Nanobody mutations at the interface with BolA-like protein 2

The starting design is a nanobody (VHH) that lies against a strand of BolA-like protein 2, making contact mainly through its CDR1 and CDR3 loops. All structures and binding outcomes here are computational estimates, and none has been measured. Residues are numbered sequentially along each chain, with no antibody numbering scheme.

Target sequence: MELSADYLREKLRQDLEAEHVEVEDTTLNRCATSFRVLVVSAKFEGKPLLQRHRLVNECLAEELPHIHAFEQKTLTPEQWTRQRRE

Starting nanobody: QVQLVESGGGLVQAGGSLRLSCAASGISSSSGVMAWYRQDPGKQRALVARISSGGRTDYDDSVKGRFTISRDNAKNTVHLQMNSLKPEDTAVYYCNAHSYWSGRDYWGQGTQVTVSS

Predicted complex (target, then binder):
């Protein structure tokens, strides 16, 4: 199975109704498929970080077994507004 | 691996047009800030055009009205339409992607644009 940053971005966008998604392919030497993702969703509001990460992991339950390293940042829309410079 | 590959550069007469393309892989061009920079010999890279994740565009004053930056989300590409070209537009043009995850910038290897008088 070959996973792409665009595939993951669109799936996270749809399943979490995300306002913004950034996916980077961090795979080294074409081995050990790895990604980092930034996801902005209203579904994260009021949730502690562990619960936010569980939502992402549930969305990618079929993909994660094929990913060696997976890093995520999960932001509320308010947190995103502050990060992208307001 | 994040890669940016520029294409579309070349030699063109003054008054002509070129369309630069930047194909991104390993990062989504629709989710971050993408930009075109130029570099003149012996100088630092200078911003030409920028498109934000929300679609806002910014241009250097010298290219406003002549250049247009755009994004094709389906193809994960960013374009720079260069119209009414002048000899002073001659430079190497670089594609740039900014990652909000890391705060890092990624760069292409550049494409030469040469405008003859």
């Amino acid at each position: 199975m070959e996973l792409s940053a665009d595939y993951l971005r669109e799936k996270l966008r749809q399943d979490l109704e995300a306002e913004h998604v950034e996916v980077e392919d961090t795979t080294l030497n074409r081995c050990a498929t790895s990604f980092r993702v930034l996801v902005v969703s209203a579904k994260f509001e009021g949730k502690p970080l562990l619960q936010r990460h569980r939502l992402v992991n549930e969305c990618l339950a079929e993909e994660l077994p094929h990913i060696h390293a997976f890093e995520q940042k999960t932001l509320t829309p308010e947190q995103w507004t502050r990060q992208r410079r307001e | 691996q994040v890669q940016l590959v520029e294409s579309g550069g070349g030699l063109v007469q003054a008054g002509g047009s070129l369309r630069l393309s930047c194909a991104a892989s390993g990062i989504s061009s629709s989710s971050g800030v993408m930009a075109w920079y130029r570099q003149d010999p012996g100088k630092q890279r200078a911003l030409v055009a920028r498109i934000s994740s929300g679609g806002r565009t910014d241009y250097d004053d010298s290219v406003k009205g002549r250049f247009t930056i755009s994004r094709d989300n389906a193809k994960n590409t960013v374009h720079l339409q260069m119209n009414s070209l002048k000899p002073e537009d001659t430079a190497v043009y670089y594609c740039n992607a900014h990652s909000y995850w890391s705060g890092r910038d990624y760069w292409g290897q550049g494409t030469q644009v040469t405008v003859s008088s």

The target's strand from E19 to D25 is rich in acidic side chains. Along it, the binder's Q1 and G26 form backbone hydrogen bonds with D25, I27 rests against E24, and S31 meets H20 and E22. In CDR3, S99 and Y106 hydrogen-bond to the strand's glutamates, Y100 reaches a target helix, and W101 lies across neighboring strands. Each trial makes one mutation in the template, meaning the best design so far, and is compared with that template.

Trial 1 makes W101→D in CDR3. The tryptophan lies against the target's R36, V37, L38, E71 and K73, bonds to the backbone of V37, and uses its own backbone to bond with E22 and K73. The mutation is predicted to impair binding severely, and the variant cannot be placed reliably. A small carboxylate probably cannot replace a broad ring on this patch, and it adds negative charge near the target's glutamates.

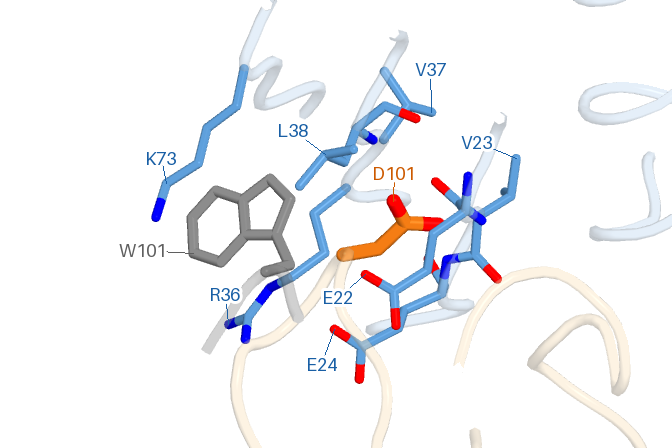
W101→D laid onto the template's pose near target E22, R36, L38 and K73, with the old side chain gray, the new one orange and target residues blue. Dashes in these pictures mark polar contacts in a single prediction; some don't hold up in repeat predictions, and the text doesn't count them.

Trial 2 tests Y100→R, also in CDR3. The tyrosine rests on the target's helical W80 and R84, while its backbone bonds to E22 and Q83. The change is computed to be unfavorable, and no dependable binding geometry emerges. A long, positive side chain may be hard to accommodate beside the target's R84.

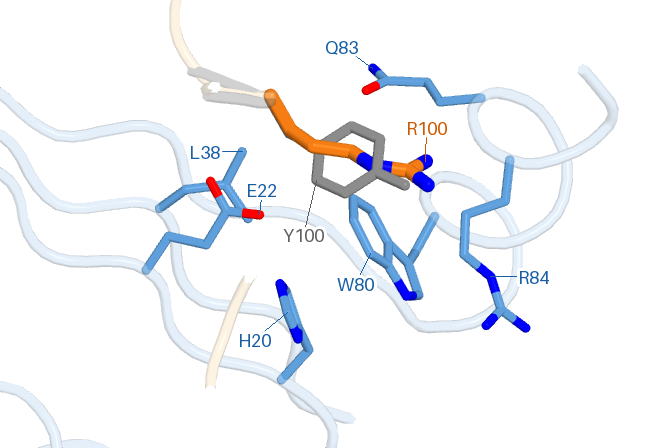
Y100→R with target E22, W80, Q83 and R84.

Trial 3 makes Y100→T, replacing the same ring against W80 and R84 with a short side chain. This is predicted to impair binding. The pose is too uncertain to explain why, though threonine's branching next to the backbone could disturb the loop's hydrogen bonds to the target.

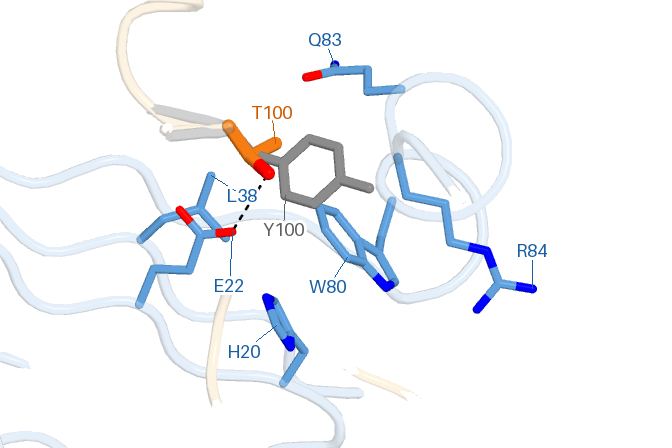
Y100→T beside target E22, L38, W80 and R84.

Trial 4 introduces S99→W at a CDR3 serine that hydrogen-bonds to the target's E22 and E24. The computed effect is unfavorable, with no trustworthy placement of the binder. Tryptophan is probably too bulky for a position so close to the acidic strand.

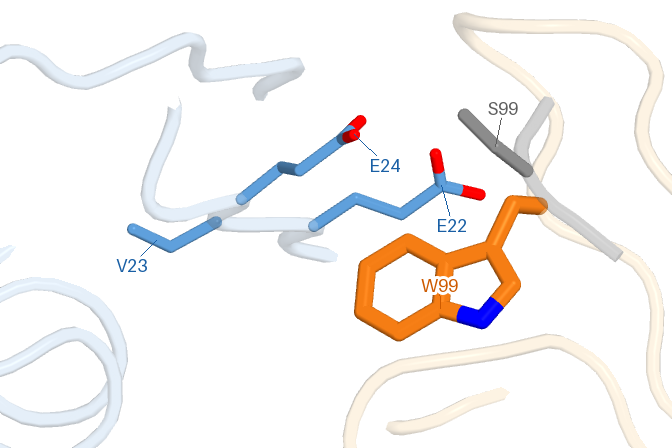
S99→W with target E22, V23 and E24.

Trial 5 makes G26→D in CDR1, where the glycine pairs backbone to backbone with the target's D25. Predicted binding is essentially unchanged, so the template keeps glycine. The aspartate preserves that pairing and touches D25, at the cost of bringing like charges together. The binder's V2 gains contact with E24, while I27 loses it, and the Q1 bond to D25 and the S99 bond to E24 disappear. The gains and losses may roughly cancel.

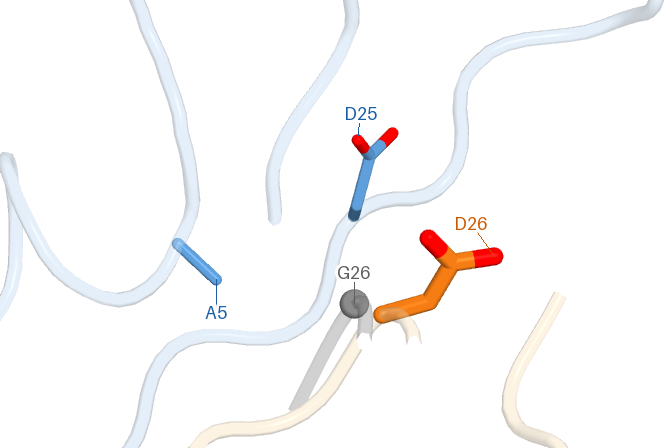
G26→D near target A5 and D25.

Trial 6 tries W101→Q, exchanging the ring that spans the target's R36 to L38, E71 and K73 for a neutral amide. It is computed to be strongly unfavorable and yields no reliable pose. Since glutamine is uncharged, repulsion alone cannot account for the sensitivity here, and lost ring surface is the likelier cause.

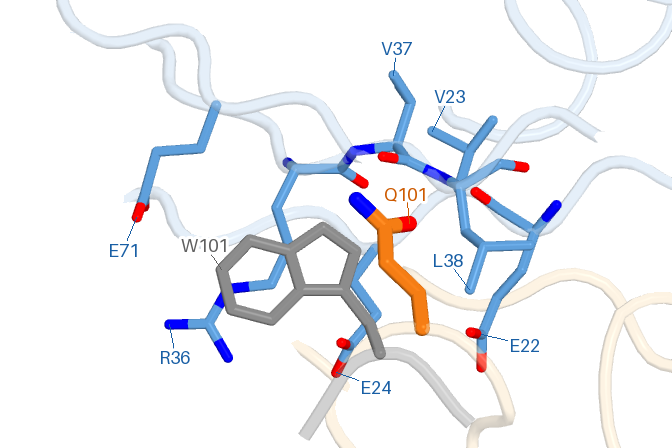
W101→Q overlaid on the template's pose, with target R36, V37, L38 and E71.

Trial 7 makes W101→N, again removing the ring and its bond to the backbone of the target's V37. Binding is predicted to be greatly impaired, and the complex is poorly defined. Asparagine can donate a hydrogen bond, but it presumably covers too little of the surface around L38.

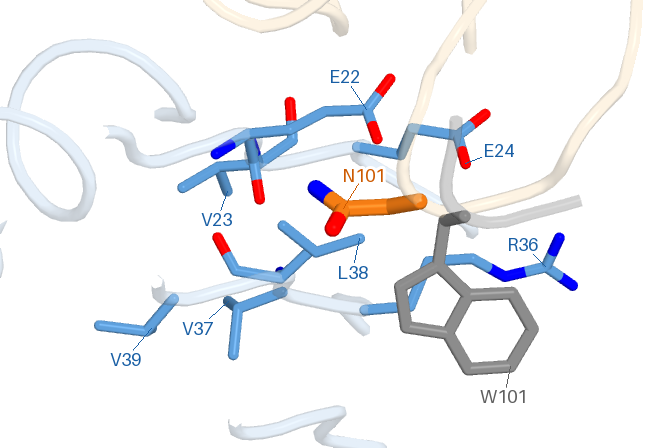
W101→N superimposed on the template's pose near target R36, V37, L38 and V39.

Trial 8 tests S99→A, removing the hydroxyl from the serine that bonds to the target's E22 and E24. The computed effect is neutral, and serine stays. Alanine rests against E24 without those bonds, the binder's V2 gains a backbone pairing with D25, and I27 loses contact with E24. Together with the tryptophan result, this suggests that small size matters more here than hydrogen bonding.

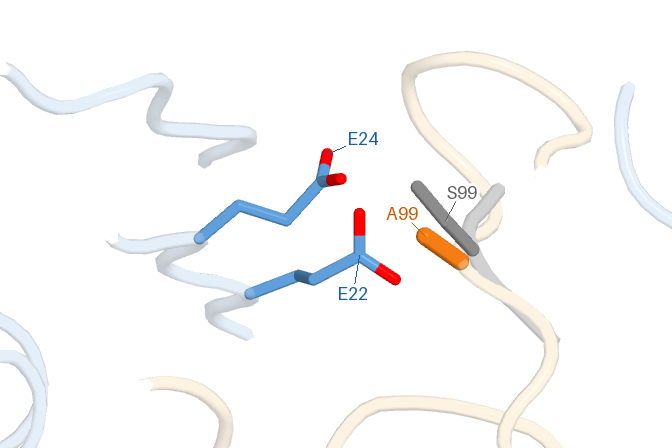
S99→A with target E22 and E24.

Trial 9 makes W101→R, putting a long, positive side chain in place of the ring that touches the target's R36, L38, E71 and K73. This is predicted to impair binding, though less than aspartate, glutamine or asparagine. No pose is dependable. Arginine's length and flat end may recover a little of the ring's role, but the patch has positive residues of its own.

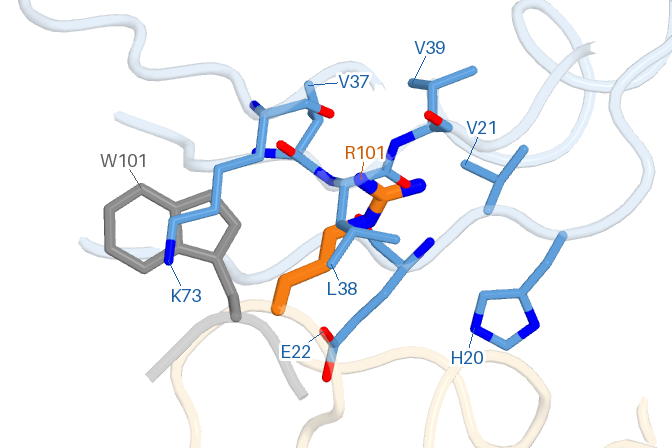
W101→R laid onto the template's pose beside target E22, V37, L38 and K73.

Trial 10 introduces S102→Y in CDR3, where the serine only grazes the target's R36. The mutation is computed to be unfavorable and leaves the binder's placement uncertain. The serine's slight contact does not explain this, although a large ring next to W101 might disturb the loop.

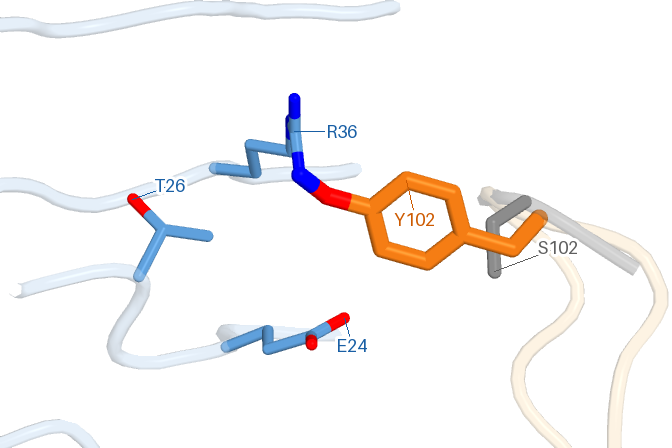
S102→Y near target E24, T26 and R36.

Trial 11 makes S28→K in CDR1. This serine is in marginal contact with the target's helical D6 and R9 and with V23 on the strand. A large impairment of binding is predicted, with no credible pose. Lysine may be too long for the space between helix and strand, and its charge could be repelled by R9.

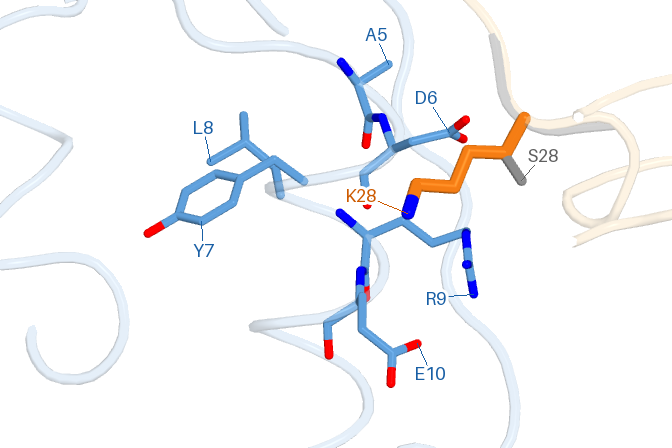
S28→K overlaid on the template's pose, with target A5, D6, R9 and E10.

Trial 12 tests G32→A at a CDR1 glycine that just brushes the target's H20. Predicted binding stays about level, and the mutation is not carried forward. The alanine makes no consistent contact with the target, so the extra methyl group seems to be tolerated without contributing.

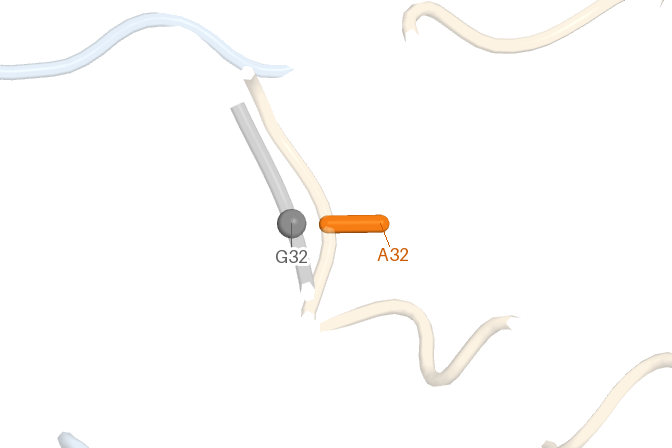
G32→A, with no target residue close enough to be drawn.

Trial 13 makes W101→E, trading the ring on the target's R36 to L38, E71 and K73 for an acid longer than aspartate. The result is computed to be highly unfavorable, and the binder has no well-defined position. Any attraction to R36 or K73 apparently fails to make up for the ring. Every replacement tried here is charged or polar, so whether another aromatic would serve is unknown.

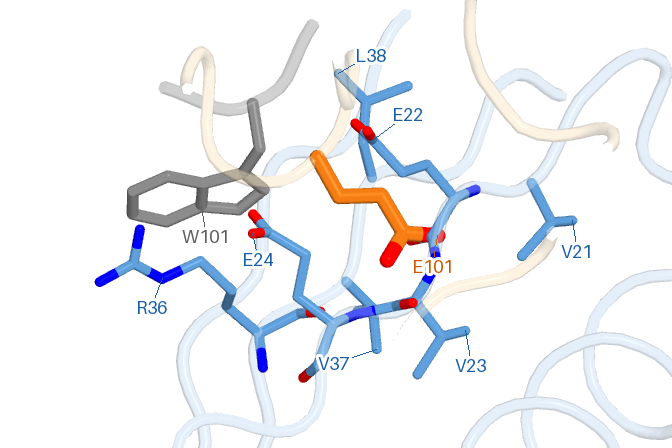
W101→E superimposed on the template's pose near target E22, E24, R36 and L38.

Trial 14 tries Y100→A, cutting the side chain that rests on the target's W80 and R84 down to a methyl group. It is predicted to improve binding, and this variant becomes the template. Alanine keeps the backbone bonds to E22 and Q83 and still touches W80, although contact with R84 is gone. In CDR1, I27 now meets E22, and S28 settles against A5 and D6. Removing the ring may let the binder seat more closely. Given the threonine result, the position seems to prefer a minimal, unbranched side chain.

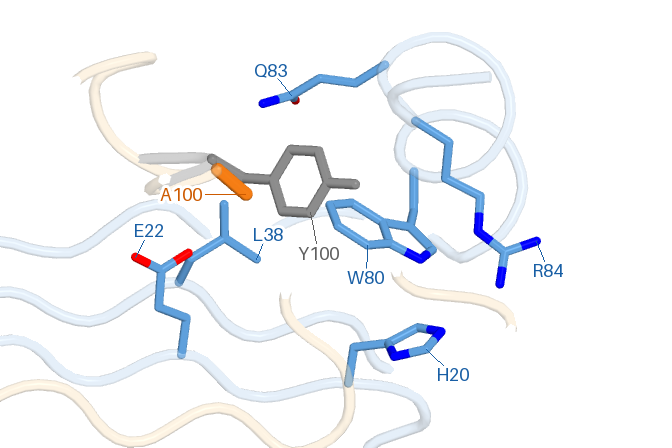
Y100→A with target E22, W80, Q83 and R84.

Trial 15 makes S29→A in CDR1 of the new template, where the serine lies against the target's E22. The change is computed to be unfavorable. Alanine has no lasting contact with the target. The binder's S31 picks up contact with E22, but I27 loses it, and S28 comes away from A5 and D6. A polar group at position 29 may help hold the loop against the strand.

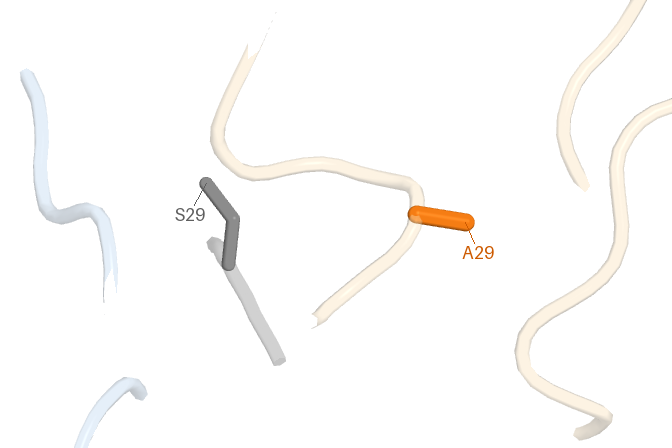
S29→A with the old binder laid onto the new pose and no target residue near enough to be drawn.

Trial 16 tests S29→Q, giving the same neighbor of the target's E22 a longer polar side chain. Binding is predicted to improve greatly, and the mutation joins A100 in the template. Glutamine both rests against E22 and hydrogen-bonds to it. The binder's S30 gains contact with R9, while A100 gives up its backbone bond to Q83. The amide probably has the reach to engage the glutamate more effectively than serine, an interaction that alanine's methyl cannot offer.

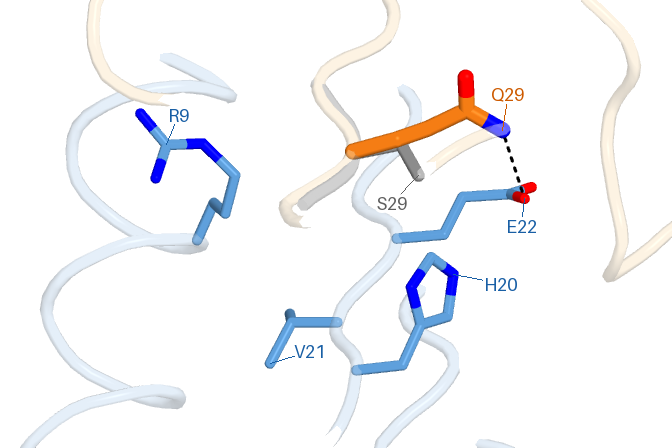
S29→Q beside target R9, H20, V21 and E22.

Trial 17 introduces G32→D at the glycine that lightly touches the target's H20. The computed effect is strongly unfavorable, and no reliable complex results. Alanine was tolerated here in the starting design, so glycine itself may not be essential. Aspartate's greater size or its charge, close to an acidic strand, is the more plausible problem.

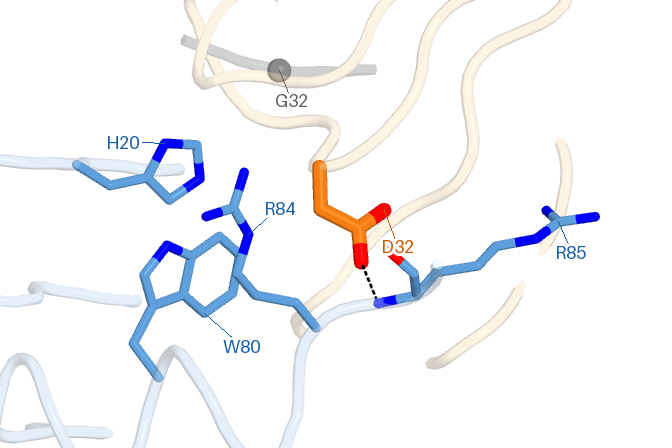
G32→D with target H20, W80, R84 and R85.

Trial 18 makes A100→N. The alanine touches the target's W80 and bonds to E22 through its backbone. The mutation is predicted to impair binding. Asparagine keeps those contacts, restores the backbone bond to Q83, and adds side-chain bonds to E22 and the backbone of R85. Elsewhere, Q1 bonds to D25, S99 bonds to E24, and I27 shifts from E22 to E24, but V2 leaves E24 and Q29 loses its hydrogen bond to E22. Asparagine may compete with Q29 for that glutamate, so its new bonds could come at the expense of a more useful one.

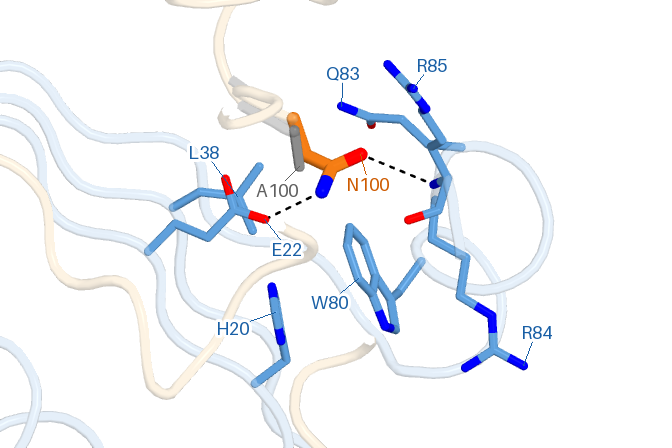
A100→N near target E22, W80, Q83 and R85.

Trial 19 makes S28→K in the current template. The serine now nestles against the target's A5, D6 and R9, hydrogen-bonds to D6 and R9, and pairs with the backbone of V23. Lysine is computed to be strongly unfavorable, as it was in the starting design, and the pose is again unreliable. The serine's close fit supports the inference that a long, positive side chain does not suit this site.

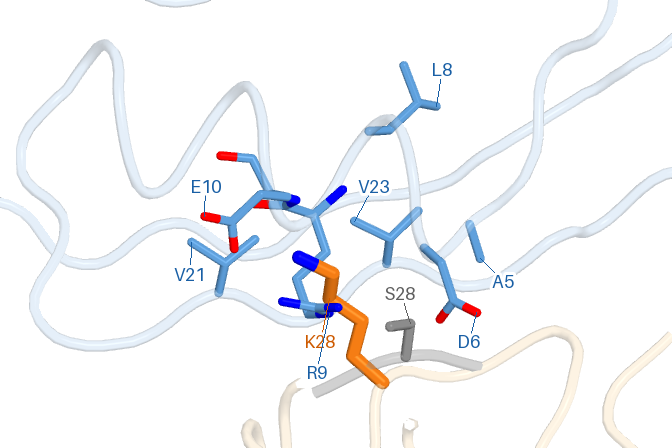
S28→K laid onto the template's pose, with target A5, D6, R9 and V23.

The best design overall is the one from trial 16, carrying Y100→A and S29→Q. It is predicted to bind much better than the starting design, although its modelled interface is only moderately confident.

Final nanobody: QVQLVESGGGLVQAGGSLRLSCAASGISQSSGVMAWYRQDPGKQRALVARISSGGRTDYDDSVKGRFTISRDNAKNTVHLQMNSLKPEDTAVYYCNAHSAWSGRDYWGQGTQVTVSS

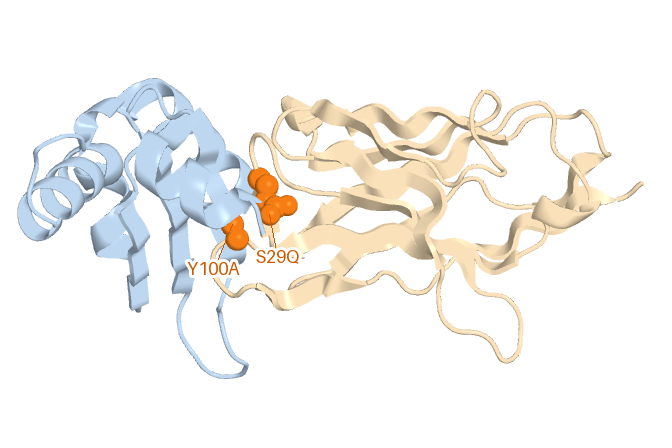
The whole final complex, with the target pale blue, the binder pale orange and the side chains that differ from the start as orange spheres.

The predictions favor a binder that follows the target's acidic strand and covers the patch beside it. In CDR1, the backbones of G26, S28 and S30 pair with the target's D25, V23 and V21. Position 28 suits a small polar residue that can bond to D6 and R9, and position 29 is best served by glutamine, whose neutral amide reaches E22. In CDR3, the broad ring of W101 is favored over every alternative tried against R36 to L38, E71 and K73. Next to it, position 100 does best with alanine against W80, and position 99 accepts serine or alanine.

The predictions argue against polar or charged replacements for W101, large rings at 99 or 102, lysine at 28, alanine at 29 and aspartate at 32. At 100, every larger side chain tried is less favorable than alanine, even one that adds hydrogen bonds. Although the strand is acidic, none of the added positive charges is predicted to help. The target appears to reward small side chains that let the loops lie close, with a well-placed amide and tryptophan reaching out from them.